The target was a SigE family RNA polymerase sigma factor from Actinomycetes, or possibly a single domain of one. The site lay almost entirely on its helices, where aromatic and aliphatic side chains sat among polar and charged ones.

Target sequence: MRDETGFEEYVAARWSTFSRLALLLTASETAAQDLVQVTLEKAYVAWPRISAMEAPDAYVRRIMVNTLISTRRRAWQRHEVPSADPPDTGTPSPEQVLVDRELLWPLVCALPPRQRAVVVLRYYEDLSEREIADVLGCSAGTVKSTAHDAMQALRRSVAAIPTTGGVQR

Starting minibinder, 85 residues: MRRREYFSRFERLVLVRMFERLYDTYADFMSDEDKRRYRELRRMLVEGEDVVEAGSELYRLMFRVARRAAGDDGSSGEGYALLRR

Predicted complex (target, then binder):
């Protein structure tokens, strides 16, 4: 059954949210566009099933994360430090970072890719550790330890931000 | 606790940059009406007005323009693939 109009309307309605997720996962606008494209190609093939689901968005998000993992599996299994990663200048103030979760994104982008995926899936997409483990193809214990390492790295990055002492105005 | 679960300002500006790349690529194929609609929708993203709807309309607009740029036979390229360029 061919339902191109239904699929295109589904995609149009969710383009921004899927693009945001892909951007968070890849830390690269170009890689995010590629990830969205491949994800939507796979969702198109599966559209008859997806369109009948109670939670189609969750299924498409899982397609996206699985696609990312299969294209990056070798790099993620090495637990690499960010190599030639998008360096970032300008660090927001610690108070701004702690109050506004979205300002943590540059720090999340500096994480090694596996740690970044765990943080994004857990805290931006609210997946459980078991769901993340299923997506990443590893154990829940590995997810838990990776999340712990990621949170420690984020804590170090936040602590390295100069403290202003609350002088404002 | 209120969530800006849809889009922070940072996230909206990244989305705007993604559409600006498409605009720069396809502007020669956009009518004056397309360009006006693009600017209105872009402003909505920047200001945080109806971000999901504005993003949806921008996607539709740029998809239509990309098909125009690809010509009539480009319709076999399956819509979302045209926006990769």
């Amino acid at each position: 059954m061919r339902d191109e109009t239904g699929f295109e309307e589904y995609v149009a309605a969710r383009w921004s949210t899927f693009s945001r997720l892909a951007l968070l996962l890849t830390a690269s606008e170009t890689a995010a566009q590629d990830l969205v494209q491949v994800t939507l190609e796979k969702a198109y093939v599966a559209w008859p099933r997806i369109s009948a689901m109670e939670a189609p968005d969750a299924y498409v998000r899982r397609i996206m994360v699985n696609t990312l993992i299969s294209t990056r599996r070798r790099a993620w299994q090495r637990h690499e430090v960010p190599s030639a990663d998008p360096p970032d200048t300008g660090t927001p103030s610690p108070e701004q970072v702690l109050v506004d979760r979205e300002l943590l994104w540059p720090l999340v982008c500096a994480l090694p890719p596996r740690q970044r995926a765990v943080v994004v899936l857990r805290y931006y997409e609210d997946l459980s550790e078991r769901e993340i483990a299923d997506v990443l193809g590893c154990s829940a214990g590995t997810v838990k330890s990776t999340a712990h390492d990621a949170m420690q790295a984020l804590r170090r990055s936040v602590a390295a931000i100069p403290t202003t002492g609350g002088v404002q105005r | 606790m209120r969530r800006r679960e849809y889009f922070s300002r940072f996230e909206r500006l990244v989305l705007v940059r993604m559409f600006e790349r498409l605009y720069d690529t396809y502007a020669d194929f956009m009518s004056d009406e397309d360009k006006r609609r693009y600017r209105e929708l872009r402003r909505m993203l920047v200001e945080g007005e109806d971000v999901v709807e504005a993003g949806s309309e921008l996607y539709r607009l740029m998809f239509r323009v990309a098909r125009r740029a690809a010509g009539d036979d480009g319709s076999s390229g399956e819509g979302y693939a045209l926006l990769r360029r």

All structures and outcomes were computed rather than measured, with each effect judged by comparing predicted interfaces. Every replacement was made in the binder, on the best design so far, called the incumbent.

## Trial 1: Arg17His

Arg17His was made in helix 1 of the binder, and the predicted outcome for binding was a decline. Histidine is shorter than arginine and mostly uncharged, but neither this variant nor the starting design could be placed reliably on the target, so no particular contact could be blamed. The starting design remained the incumbent.

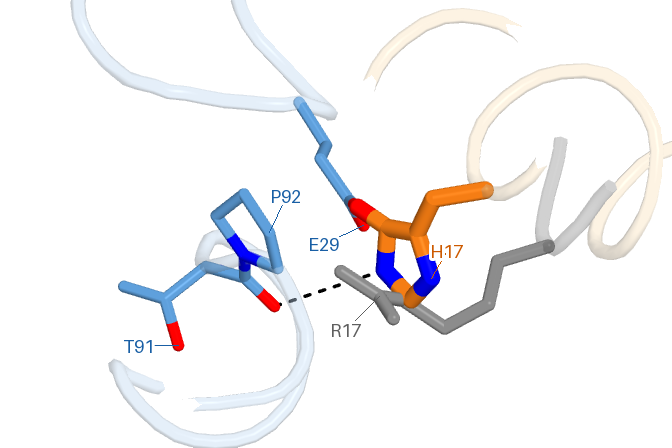
Arg17His is shown with the old side chain in gray, the new one in orange, and target Glu29, Thr91 and Pro92 in blue. Dashes in these pictures mark polar contacts in a single prediction; only those that persist from model to model count as bonds in the text.

## Trial 2: Ser56Trp

The binder with Ser56Trp was predicted to underperform the incumbent. A small hydroxyl side chain in helix 3 gave way to a bulky indole. The docking was still uncertain and offered no structural explanation, and Ser56 stayed.

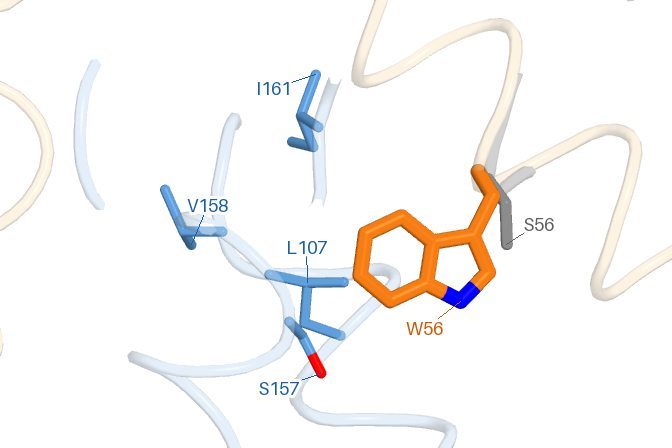
Ser56Trp is shown with target Leu107, Ser157, Val158 and Ile161, the old binder laid onto the new pose.

## Trial 3: Met18Ile

The Met18Ile variant lost predicted affinity. Isoleucine kept this helix 1 position hydrophobic, but it is β-branched and has less reach and flexibility than methionine. Without a trustworthy pose for either design, it was unclear whether those differences mattered. The replacement was dropped.

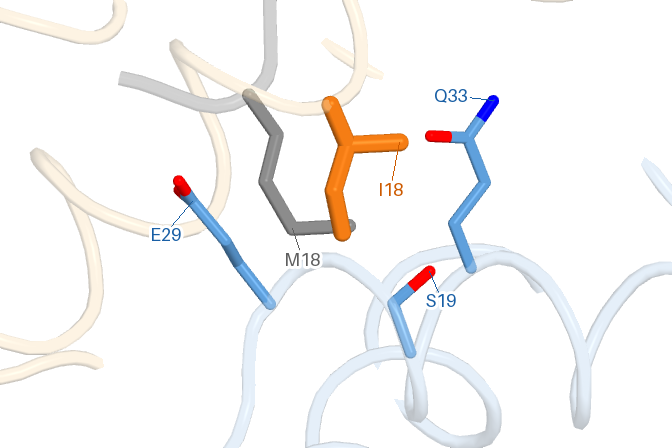
Met18Ile is shown with target Ser19, Glu29 and Gln33.

## Trial 4: Ala81Ile

The computed affinity conferred by Ala81Ile exceeded that of the incumbent. The binder now took up a credible position on the target, although Ile81 itself, in the C-terminal loop, only grazed target Gln37. So light a contact hardly explained the gain, and the larger side chain may instead have helped the surrounding loop to settle. This variant became the incumbent.

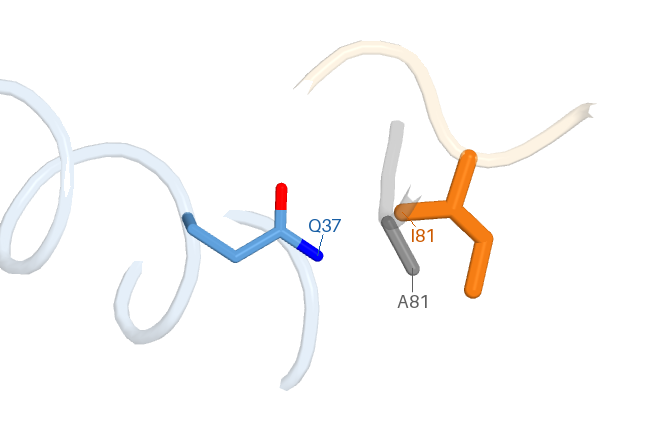
Ala81Ile is shown with target Gln37.

## Trial 5: Met18Trp

With Met18Trp in place, the binder was predicted to outperform the incumbent by a wide margin. Methionine had rested against target Ser19 and Gln33. Tryptophan kept both and extended to Glu29 and Ala32. Farther away, binder Arg3 gained a backbone hydrogen bond to target Arg20 and contact with target Tyr123, while binder Tyr6 formed a hydrogen bond to target Glu102.

The broad indole probably covered this stretch of helical surface more fully and steadied helix 1. Isoleucine had fared worse here, albeit in an earlier background, which suggested that size and shape mattered beyond hydrophobicity alone. Trp18 was carried forward with Ile81.

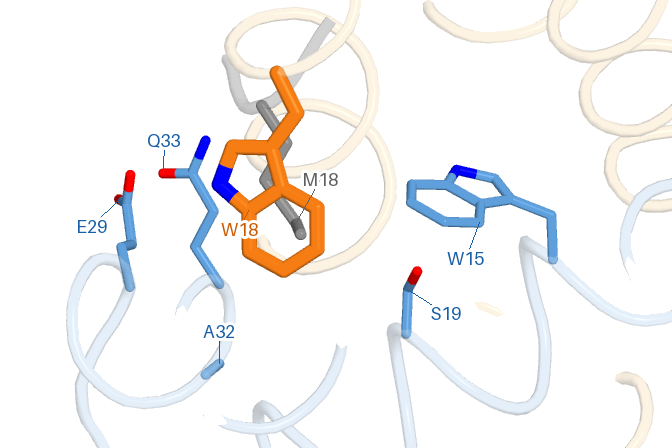
Met18Trp is shown with target Trp15, Ser19, Glu29, Ala32 and Gln33.

## Trial 6: Leu15His + Tyr80Arg + Leu82Ile

The verdict on Leu15His + Tyr80Arg + Leu82Ile was that predicted binding worsened. In helix 1, Leu15 had touched target Ser16, whereas histidine met target Trp15 and hydrogen-bonded to target Ser19. In the C-terminal loop, Tyr80 had covered a largely hydrophobic target patch of Phe7, Leu40, Glu41 and Tyr44. Arg80 found no lasting partner, and Ile82 occupied that patch in place of the Gln37 contact made by Leu82.

The pose shifted, giving binder Glu11 a salt bridge to target Arg20 but costing binder Arg3 its hydrogen bonds to target Arg20, Arg101 and Tyr123. Losing the tyrosine ring was a plausible cause of the decline, though the replacements could not be separated. None was kept.

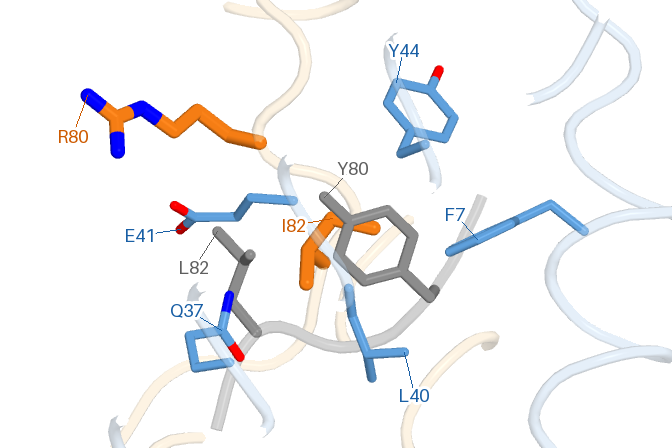
Leu82Ile and Tyr80Arg are shown with target Phe7, Gln37, Leu40, Glu41 and Tyr44, the old binder laid onto the new pose.

## Trial 7: Glu78Ala

Glu78Ala was made in the C-terminal loop, and modelled binding declined. The glutamate had only brushed target Tyr44, and alanine made no persistent contact. Hydrogen bonds also disappeared between binder Arg3 and the backbone of target Tyr123, and between the backbone of binder Leu83 and target Gln37. The cost therefore seemed indirect, perhaps a change in how the loop lay. The incumbent stood.

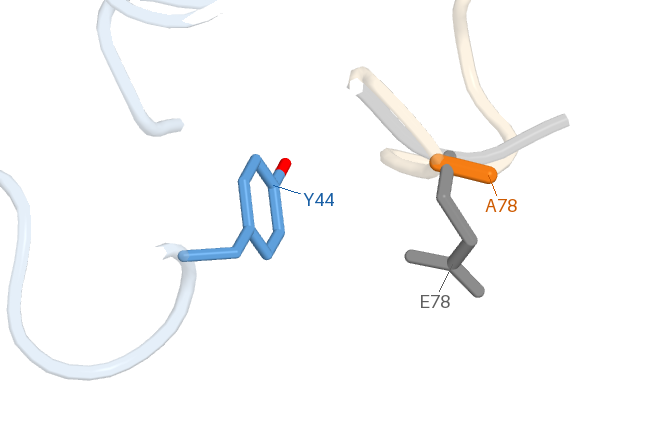
Glu78Ala is shown with target Tyr44.

## Trial 8: Arg3Lys + Tyr80Glu + Leu83Ala

The binder with Arg3Lys + Tyr80Glu + Leu83Ala fell short of the incumbent in predicted binding. In the N-terminal loop, Arg3 had made a salt bridge to target Asp126 alongside its hydrogen bonds. Lysine kept the charge but held none of these contacts. Glu80 left the patch that tyrosine had covered, where a carboxylate would face hydrophobic side chains and the like charge of target Glu41.

Binder Leu83 had lain against target Trp15, Gln33 and Val36, with backbone hydrogen bonds to Gln33 and Gln37, whereas alanine simply touched Gln37 and Leu40. Any of these changes could have contributed, and all were discarded.

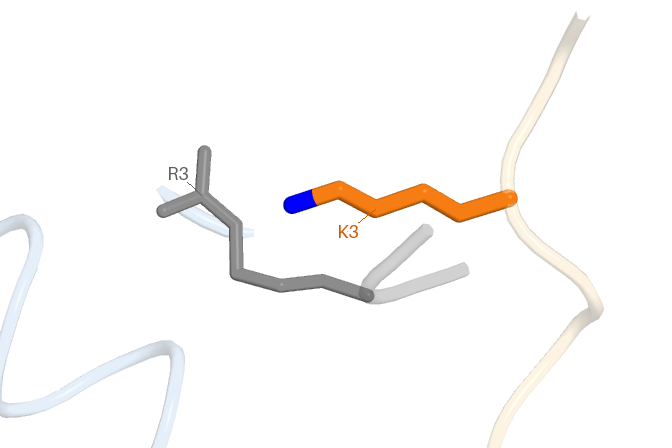
Arg3Lys is shown with the old binder laid onto the new pose and no target residue near enough to draw.

## Trial 9: Ser56Glu

The Ser56Glu variant was computed to lose affinity. Serine had hydrogen-bonded to the backbone of target Ala12. Glutamate, whose carboxylate cannot donate such a bond, merely leaned on Ala12 and Ala13. Binder Glu5 gained a salt bridge to target Arg20, while binder Arg3 lost hydrogen bonds. Taken with the earlier tryptophan, this suggested that a small side chain suited the close approach of helix 3 to the target backbone. Ser56 was retained.

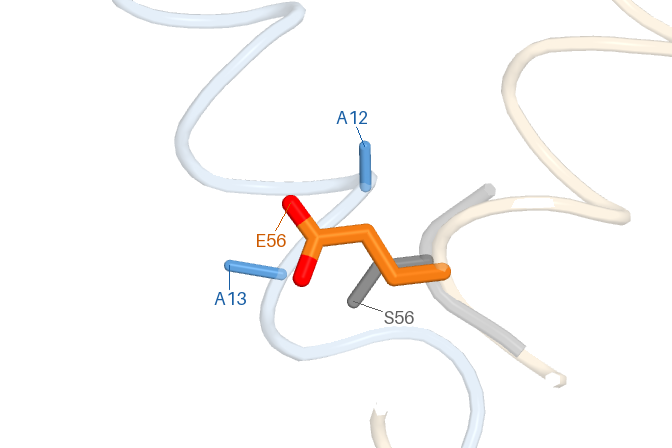
Ser56Glu is shown with target Ala12 and Ala13.

## Trial 10: Arg67Pro

The predicted affinity with Arg67Pro trailed far behind that of the incumbent. Neither residue engaged the target consistently, but the position lay in helix 3, where proline would remove a backbone hydrogen bond and strain the turn. Such a distortion probably explained why the pose moved. Binder Leu15, Trp18 and Arg21 picked up contacts with target Trp15, Val36 and Gln33, respectively, while binder Arg3 again lost hydrogen bonds. The proline was rejected.

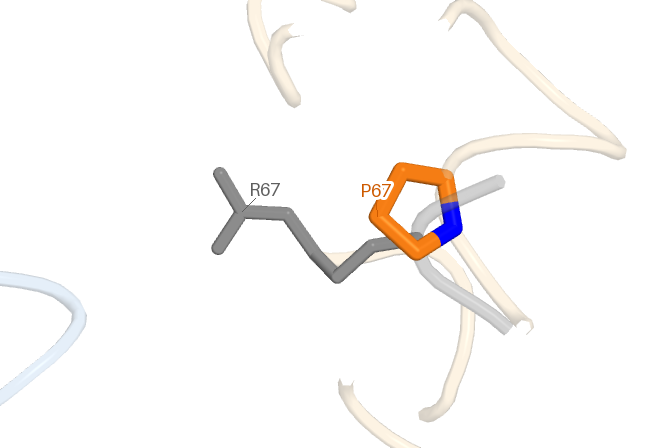
Arg67Pro is shown with the old binder laid onto the new pose and no target residue within drawing range.

## Trial 11: Arg60Tyr

With Arg60Tyr in place, the binder was predicted to underperform the incumbent severely. From helix 3, Arg60 had formed a salt bridge to target Glu9 and rested on target Ala12. Tyrosine still touched both but brought no positive charge, so the missing ion pair was the likeliest cause. Binder Arg3 also lost contacts with target Arg20 and Tyr123. Arg60 stayed.

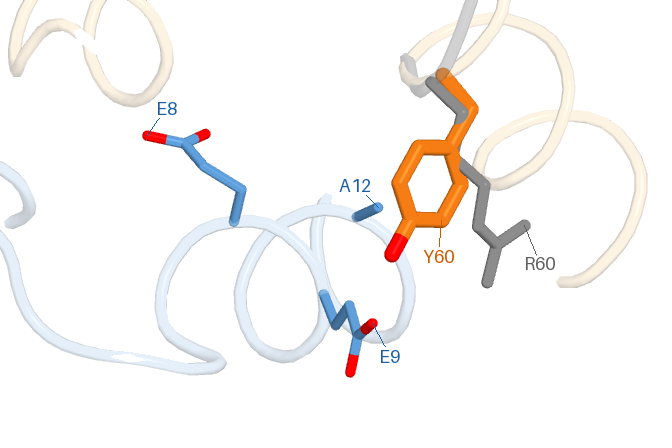
Arg60Tyr is shown with target Glu8, Glu9 and Ala12.

## Trial 12: Leu82Lys

For Leu82Lys, the verdict was that modelled binding held about steady. Leucine had sat against target Gln37, which lysine only skimmed. Its loop neighbours appeared to compensate: binder Ile81 gained a backbone hydrogen bond to Gln37, and binder Leu83 moved against that residue while leaving target Trp15. Binder Arg3 lost contacts with target Arg20 and Tyr123 here too, so such losses did not necessarily signal a poorer design. The incumbent was unchanged.

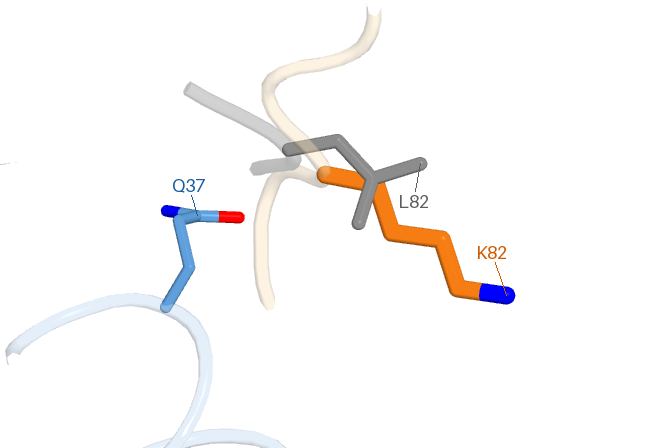
Leu82Lys is shown with target Gln37.

## Trial 13: Arg60Phe

Arg60Phe was introduced into helix 3, and the outcome was a steep decline in predicted binding. Phenylalanine could not replace the salt bridge to target Glu9, and the binder no longer docked convincingly. Both aromatic replacements had now done badly, with or without a hydroxyl, which strengthened the case for a long, positively charged side chain. Arg60 was kept again.

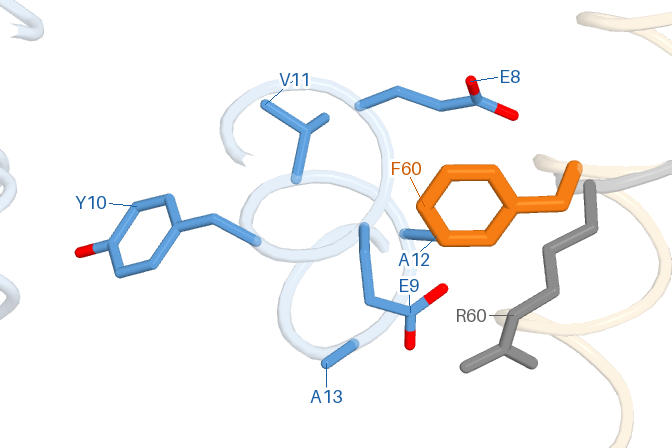
Arg60Phe is shown with target Glu8 through Ala13, the variant laid onto the earlier design's pose.

## Trial 14: Phe10Ile

The binder with Phe10Ile roughly matched the incumbent in computed affinity. In helix 1, Phe10 had spanned target Leu23 and Trp105, and isoleucine reached only Trp105. Binder Arg3 also lost hydrogen bonds. Farther along the helix, however, Trp18 gained contact with target Trp15 and a hydrogen bond to target Glu29, with which binder Arg21 formed a salt bridge. The gains and losses may have cancelled, and Phe10 remained.

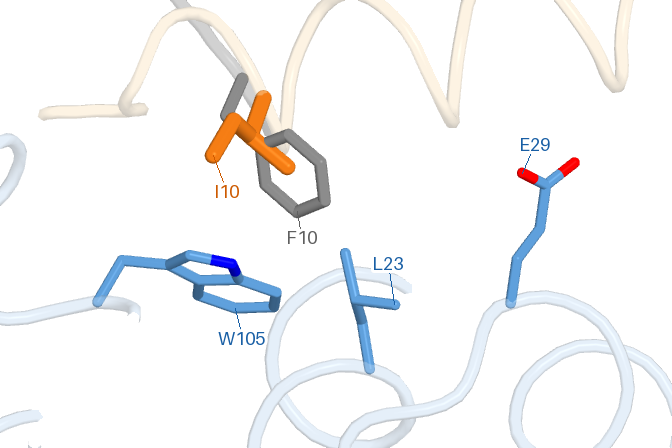
Phe10Ile is shown with target Leu23, Glu29 and Trp105.

## Trial 15: Val14Phe + Glu78Ala + Arg84Pro

The Val14Phe + Glu78Ala + Arg84Pro variant gained predicted affinity. Val14, a helical turn from Trp18, had contacted target Leu23 and Glu29, and phenylalanine added Ser19, Ala32 and Gln33. Binder Trp18 gave up target Ser19 for Trp15 and Val36, and binder Phe10 reached target Leu24, although binder Arg3 shed some contacts.

In the C-terminal loop, Ala78 lay just within reach of target Glu4 and Tyr44. Pro84 lost the glancing contacts that arginine had made with target Gln33, Asp34 and Gln37. Fuller aromatic packing along helix 1 was an attractive explanation, especially as Glu78Ala alone had been unfavorable, but no variant isolated Val14Phe or Arg84Pro. All three replacements passed into the new incumbent.

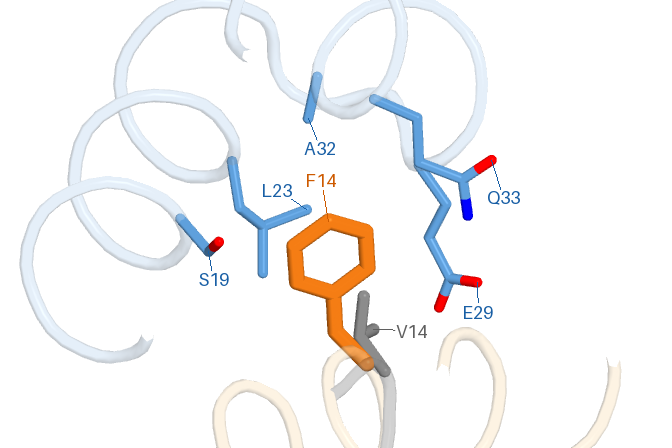
Val14Phe is shown with target Ser19, Leu23, Glu29, Ala32 and Gln33.

## Trial 16: Glu11Arg + Leu15Phe + Ile81Leu

The affinity expected from Glu11Arg + Leu15Phe + Ile81Leu fell far below that of the incumbent. Binder Glu11 had lain against target Arg20 and formed a salt bridge with target Arg101. Binder Leu15 had contacted target Ser16, and binder Ile81 had lightly touched target Glu4 and Phe7. The variant had no dependable pose from which to read new contacts. Reversing the charge beside the target's arginines could have caused repulsion, and phenylalanine could have crowded helix 1, but neither was tested alone. The set was dropped.

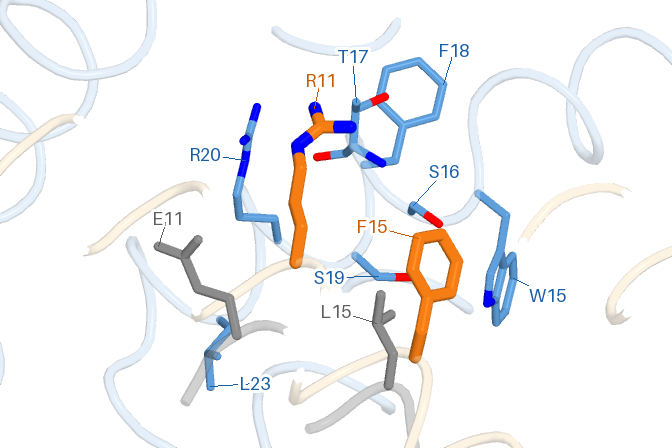
Glu11Arg and Leu15Phe are shown with target Trp15 through Arg20 and Leu23, the variant laid onto the earlier design's pose.

## The best design and what the target favored

The best design came from trial 15 and differed from the start by Val14Phe + Met18Trp + Glu78Ala + Ala81Ile + Arg84Pro. It ranked far above the start in predicted binding, and its interface was modelled with confidence.

Final sequence: MRRREYFSRFERLFLVRWFERLYDTYADFMSDEDKRRYRELRRMLVEGEDVVEAGSELYRLMFRVARRAAGDDGSSGAGYILLPR

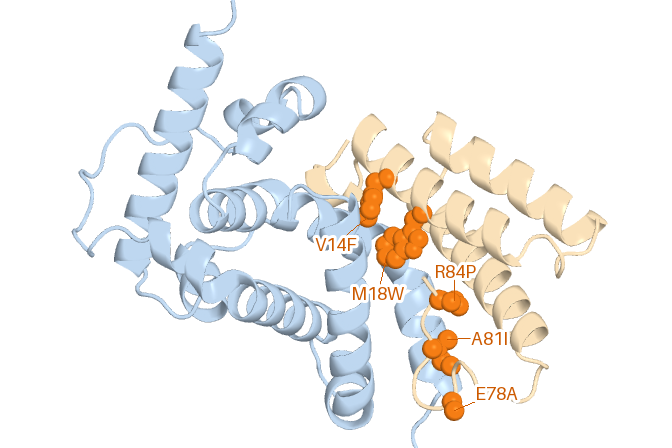
The whole final complex is shown with the target in pale blue, the binder in pale orange, and side chains that differ from the start as orange spheres.

The predictions favored a broad hydrophobic face on binder helix 1, laid across target Trp15, Leu23, Ala32, Gln33, Val36 and Trp105. Tryptophan at position 18 had the clearest support, phenylalanine at 14 belonged to a favorable combination, and position 10 accepted phenylalanine or isoleucine. Complementary charges flanked this face, with binder Glu11 paired to target Arg101 and binder Arg17 to target Glu29.

On helix 3, the preference was for arginine at 60, facing target Glu9, and a small hydrogen-bond donor at 56, beside the backbone of target Ala12. The binder's terminal loops extended the interface, with Arg3 at target Asp126, Tyr80 at target Glu41 and Tyr44, and Leu83 at target Trp15, though these were only varied in combinations. Isoleucine was preferred to alanine at 81, and position 82 tolerated lysine in the design tested.

The predictions argued most strongly against aromatic residues in place of Arg60 and against proline at 67 within helix 3. They also disfavored larger side chains at 56, histidine at 17 and isoleucine at 18, and, less certainly, a positive charge at 11 or a charge of either sign at 80.